Client: The target is a bacterial valyl-tRNA synthetase tRNA-binding arm domain-containing protein: MPTGSPKQKVEELLGRRDAIKGEIKRAQAEYEKFSAQNLSVEVREAKADIARLQQRLQQIETALAKLKKYW

The starting nanobody, numbered sequentially, is: EVQLLESGGGLVQPGGSLRLSCAASGRPISSLDMAWFRQAPGKERELVSEIRRSGRIYYADSVKGRFTISRDNSKNTLYLQMNSLKPEDTAVYYCNADPGGPSPEDKYWGQGTLVTVSS

Structure prediction before any mutation:
Amino acid sequence: MPTGSPKQKVEELLGRRDAIKGEIKRAQAEYEKFSAQNLSVEVREAKADIARLQQRLQQIETALAKLKKYW
Amino acid sequence: EVQLLESGGGLVQPGGSLRLSCAASGRPISSLDMAWFRQAPGKERELVSEIRRSGRIYYADSVKGRFTISRDNSKNTLYLQMNSLKPEDTAVYYCNADPGGPSPEDKYWGQGTLVTVSS
């Protein structure tokens, strides 16, 4: 079934944005925990994870900006 | 493409337990980061727990010690064992699969299963 209205797309993107924000909080918590434990490999992984998630968030916010008149 | 079907929600009393299942198809869950999210009415969707393909597990502080995430790769199914349930755990619970690409379109969601904790 094809995706419907631009308003439906906005609602989907807002849900994804909320989920990505939750993942960023998780990754930041892991970064802090691993840093406190001096686990350098895990710290590097958490930093990469944060960067990847921030890139995804930016893509979502860019898509939402293109649909601003509908939300 | 990944399809996700949640089950196991229902009405329970405070202190009770439920086990949620998420049957995946299309790709092995061993190649995906799998998660449970929940959304209460009027609230933002929040991450509850995640098991990454590496086996690393995360729990939100609000559920630590009460919830256990697990997976069975041979059945391609993700689980959430929820013990000591509280009224604040009431929400629609969603299964999520993330293949790890840079695009926000690369995440897959189930339809959700309702958990109500009420006396």

Consultant: All structures and outcomes here are computed, with each verdict resting on a predicted interface score rather than an experiment.

Client: The first trial is D98Y, in the binder's CDR3. D98 forms a salt bridge with target R56. What happens?

Consultant: The substitution is predicted to destabilize the complex severely, and no reliable pose emerges. Tyrosine probably cannot stand in for the charge that pairs with the arginine.

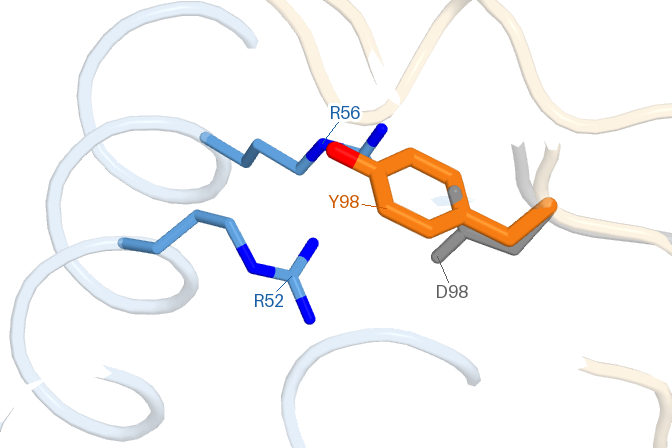
D98Y overlaid on the parent's pose near target R52 and R56, with the old side chain gray, the new one orange and target residues blue. Each close-up shows one of several predicted models, with close polar atoms joined by dashes; only those that persist from model to model count as bonds in the text.

Client: What about Y58E in CDR2, where the tyrosine rests against target R26?

Consultant: It is far inferior by the score, with the binder's placement uncertain. Glutamate could in principle pair with arginine, so the ring's broad surface may be what matters.

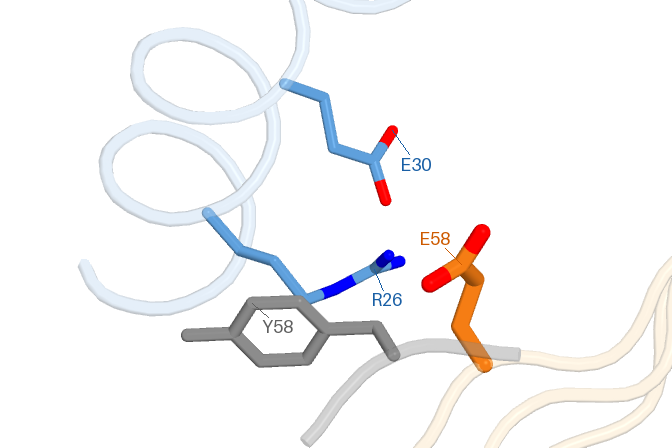
Y58E with target R26 and E30.

Client: Y58H/E105I changes that tyrosine again, along with a CDR3 glutamate that pairs with target K9.

Consultant: The pair is computed to be highly unfavorable. No dependable pose results, and the cost could come from the smaller ring, the missing charge or both.

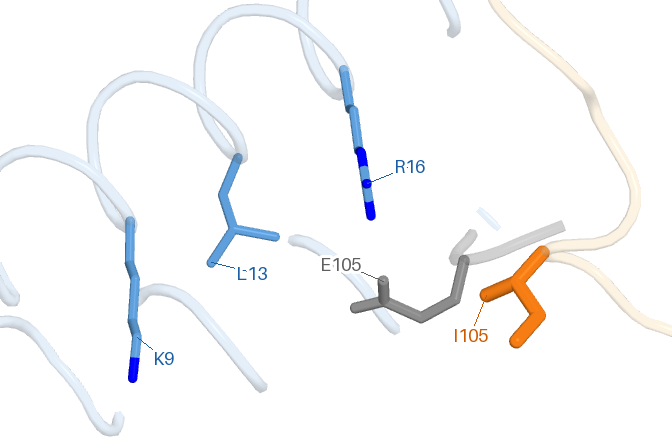
E105I with target K9, L13 and R16.

Client: And G100E/G101S in CDR3? G100 has no consistent contact, while G101 makes a backbone hydrogen bond to target R56.

Consultant: These are predicted to be tolerated, without a gain, so the parent stays. E100 only grazes target R52 and R56, and S101 has no lasting contact. The new acid seems too loosely engaged to help.

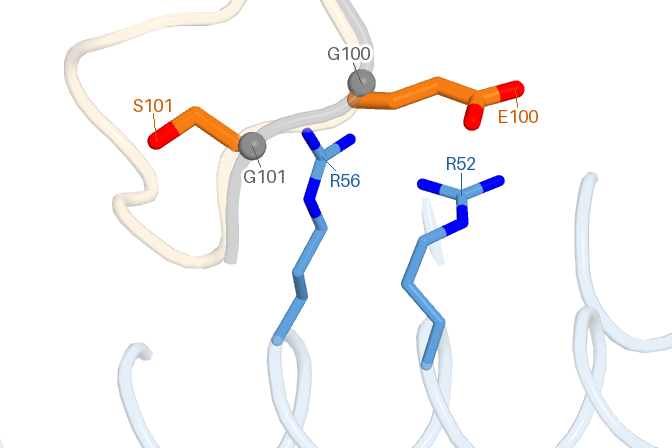
G100E/G101S with target R52 and R56.

Client: R56F/Y58D lies in CDR2. Binder R56 lies against target F34 and pairs with target E45, and Y58 meets target R26.

Consultant: The combination is predicted to be very damaging and leaves the pose unresolved. It removes both a charge partner and a packing ring, and either loss might be responsible.

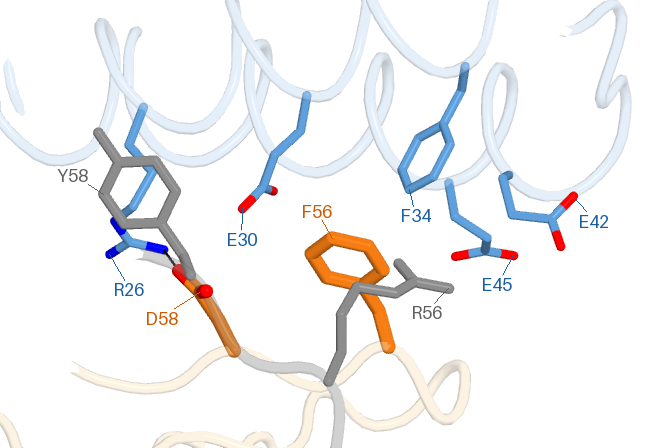
R56F/Y58D with target R26, F34 and E45.

Client: How does P102N fare? This CDR3 proline only brushes target R56.

Consultant: It is level with the parent by the score and is not kept. N102 gains a backbone hydrogen bond to target Q59, which apparently adds little overall.

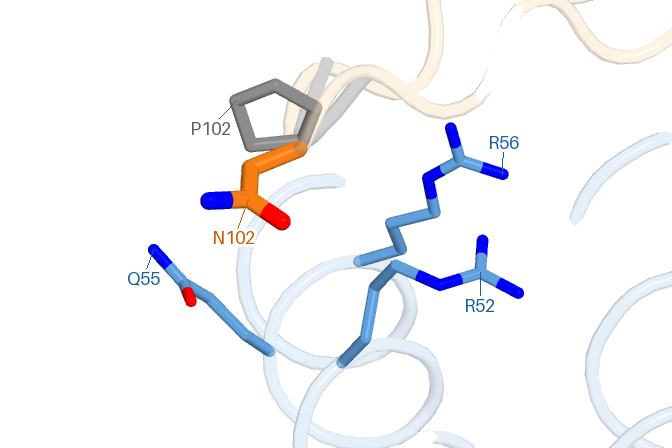
P102N with target R52, Q55 and R56.

Client: What does R56T do alone, at the binder's contact with target F34 and E45?

Consultant: It is predicted to destabilize the complex greatly. There is no trustworthy pose, but a short, neutral threonine presumably offers neither the reach for F34 nor the charge for E45.

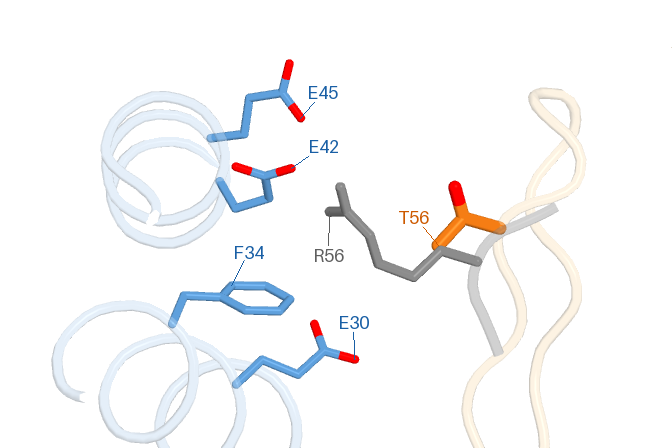
R56T with target F34, E42 and E45.

Client: R56K/K107P changes the same arginine, plus a CDR3 lysine close to the like charge of target R56.

Consultant: This one is inferior by the score, though less drastically, and its pose is uncertain. Lysine may preserve part of the arginine's role, but its effect cannot be separated from proline's constraint on the backbone.

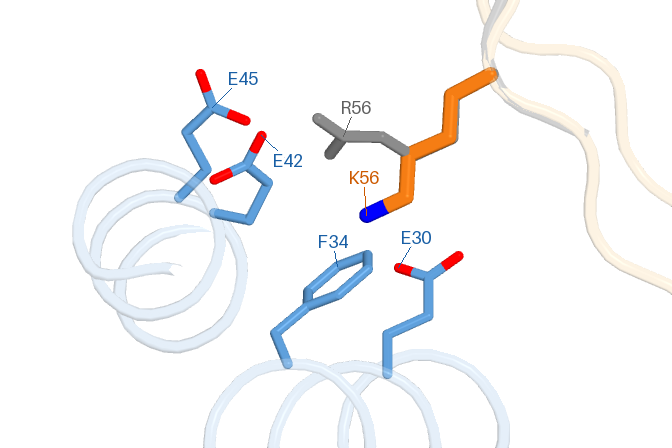
R56K overlaid on the parent's pose near target F34 and E45.

Client: D98W returns to the aspartate that pairs with target R56. What is the verdict?

Consultant: It is computed to be strongly unfavorable, with no settled pose. Both aromatic replacements fare badly here, suggesting a need for negative charge, small size or both.

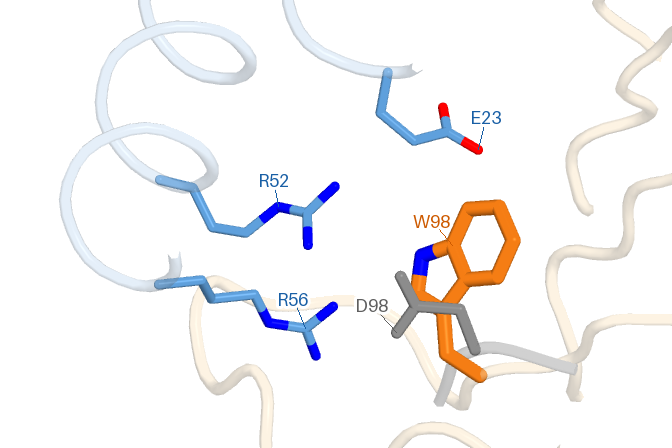
D98W overlaid on the parent's pose near target E23, R52 and R56.

Client: And R52N/R56N in CDR2? Binder R52 bridges to target E30 and D49 while sitting near target R26, and binder R56 meets target F34 and E45.

Consultant: By the score, the variant is far inferior, and it cannot be placed reliably. Neutral amides probably leave those target acids without charge partners.

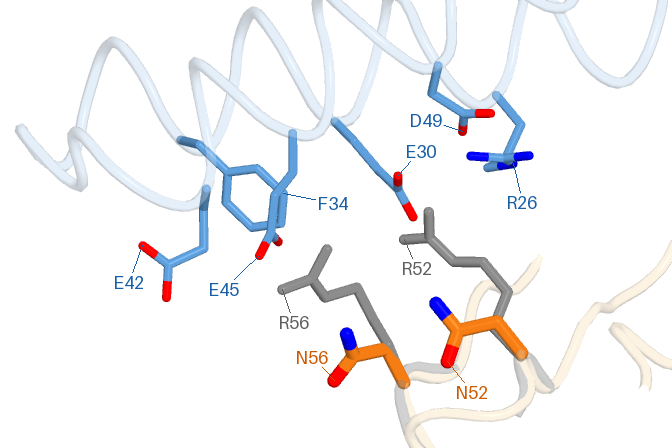
R52N/R56N overlaid on the parent's pose near target E30, F34, E45 and D49.

Client: E50R reverses a CDR2 charge. E50 pairs with target R26 but also lies near target E23.

Consultant: The reversal is predicted to be severely damaging, and no clear pose remains. Any attraction to E23 is likely outweighed by trading a salt bridge with R26 for repulsion.

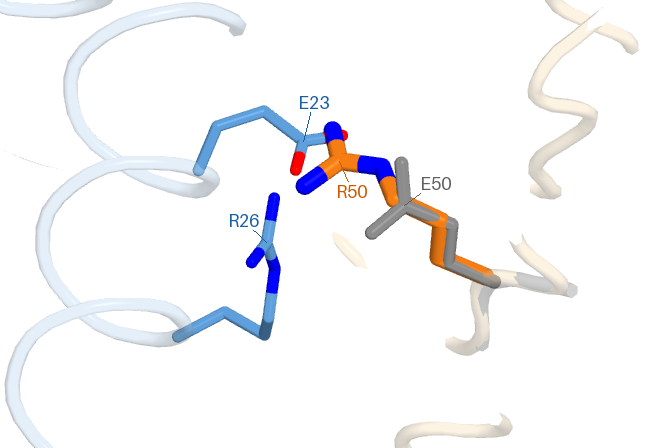
E50R overlaid on the parent's pose near target E23 and R26.

Client: What about G100L, at the CDR3 glycine with no regular partner?

Consultant: It is computed to be unfavorable, with the pose in doubt. Lost contacts do not explain this; the loop may have little room for leucine.

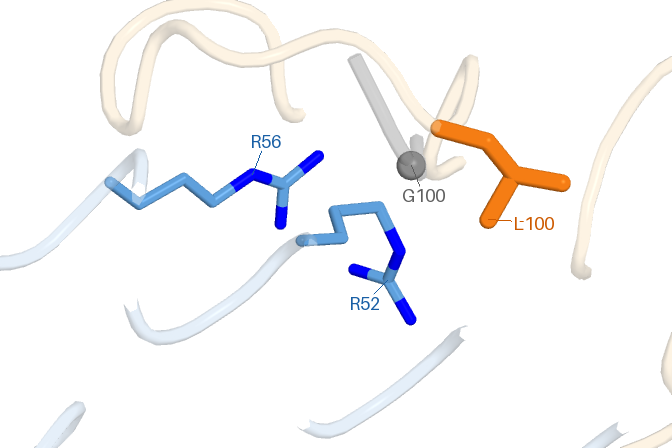
G100L with target R52 and R56.

Client: S103R/P104F is also in CDR3. S103 lightly touches target R56, and P104 skims target R16, R56 and Q59.

Consultant: This pair is predicted to stabilize the complex greatly and becomes the parent. F104 nestles against target L13, R16, R56, Q59 and I60, with backbone hydrogen bonds to R16 and Q59. R103 makes a backbone hydrogen bond to target R56. Elsewhere, binder P102 gains one to target Q59 and binder K107 pairs with target E23, while binder L47 loses contact with target G22.

The ring plausibly fills a patch formed by leucine, isoleucine and the nonpolar stems of the longer side chains. Removing proline also frees a backbone NH for hydrogen bonding. Still, the gain belongs to the two substitutions together.

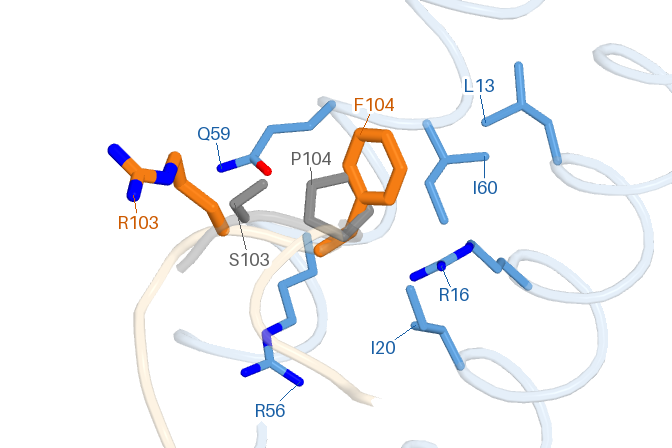
S103R/P104F with target L13, R16, R56, Q59 and I60.

Client: On that parent comes G100Y/R103Y. G100 now grazes target R52 and R56, and R103 has its backbone bond to target R56.

Consultant: The result is far inferior by the score and lacks a convincing pose. Two added rings may crowd the loop, though neither can be blamed individually.

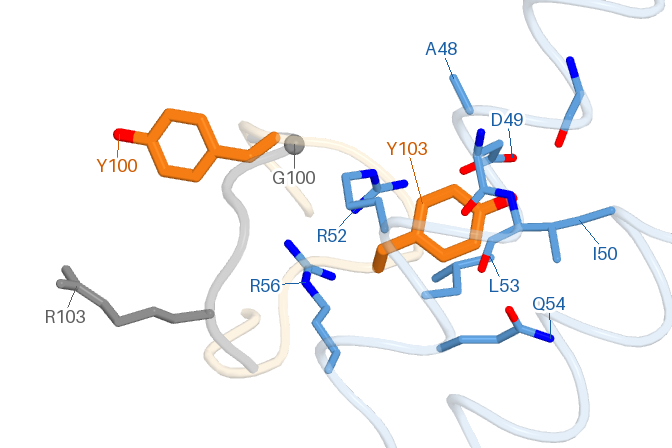
G100Y/R103Y overlaid on the parent's pose near target D49, R52 and R56.

Client: K107E reverses another charge. The lysine pairs with target E23 and lies against the positive target R56.

Consultant: The substitution is predicted to be advantageous and is carried forward. E107 still lies against target R56 and now forms a salt bridge with it. Turning that repulsion into attraction seems worth more than the lost pairing with E23.

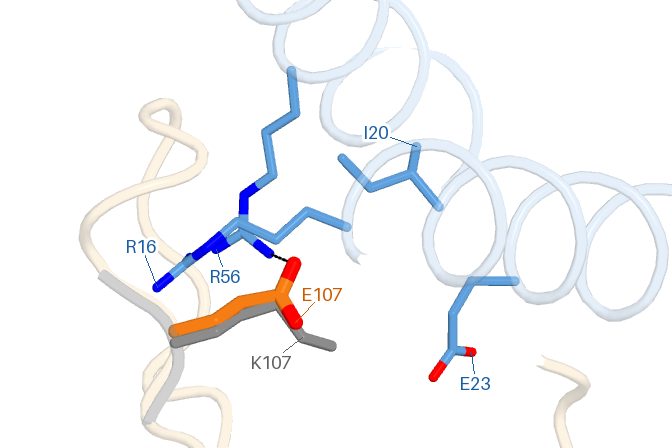
K107E with target R16, I20, E23 and R56.

Client: What about R52K/F104P? Binder R52 pairs with target E30 and D49, and F104 occupies the patch around target L13 and I60.

Consultant: Together they are predicted to destabilize the complex sharply. K52 keeps the bridge to D49, loses E30, and sits near target R26 and R52. P104 retains contact with target R56, Q59 and I60 but gives up L13, R16 and both backbone bonds. Among other shifts, binder R45 loses its contacts with target G15 and D18. Both substitutions shed interactions, so both may contribute.

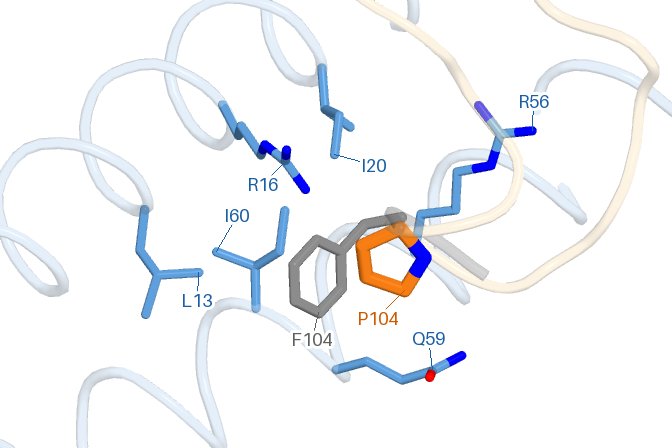
F104P with target L13, R16, R56, Q59 and I60.

Client: And G101L, at the glycine whose backbone bonds to target R56?

Consultant: It is computed to be very unfavorable, with no reliable placement. Since serine is tolerated here alongside G100E, leucine's bulk is a likelier cause than a strict need for glycine.

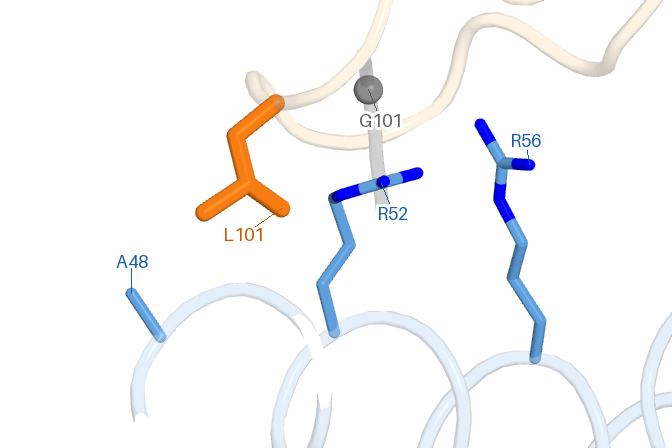
G101L overlaid on the parent's pose near target A48, R52 and R56.

Client: Which design is best overall?

Consultant: The one carrying S103R/P104F/K107E, which is far superior to the start by the score and has a confidently predicted interface: EVQLLESGGGLVQPGGSLRLSCAASGRPISSLDMAWFRQAPGKERELVSEIRRSGRIYYADSVKGRFTISRDNSKNTLYLQMNSLKPEDTAVYYCNADPGGPRFEDEYWGQGTLVTVSS

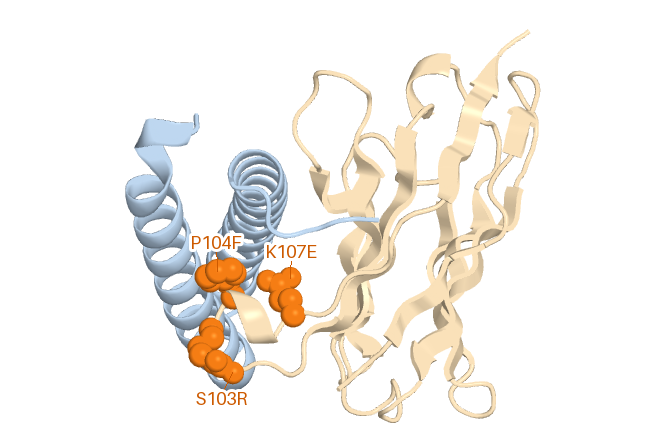
The final complex, with the target pale blue, the binder pale orange and the S103R/P104F/K107E side chains as orange spheres.

Client: What does this target want from a binder?

Consultant: The predictions favor matching the charges along its helices. In CDR2, that means an acid at 50 and tyrosine at 58 for target R26, and arginine at 56 for target F34 and E45. Arginine at 52 appears to suit target E30 and D49, although it is never changed alone.

In CDR3, they favor acids at 98 and 107 around target R56, with D98 also reaching target R52. They also favor R103 together with F104, whose ring covers the patch at target L13 and I60. Framework residues F37, L47 and W109 add modelled packing around target A19, E23 and R26, but no trial probes them.

The changes to avoid, by these predictions, are bulky side chains at binder positions 100 and 101, aromatics at 98, an acid at 58, a positive charge at 50 and a short neutral residue at 56.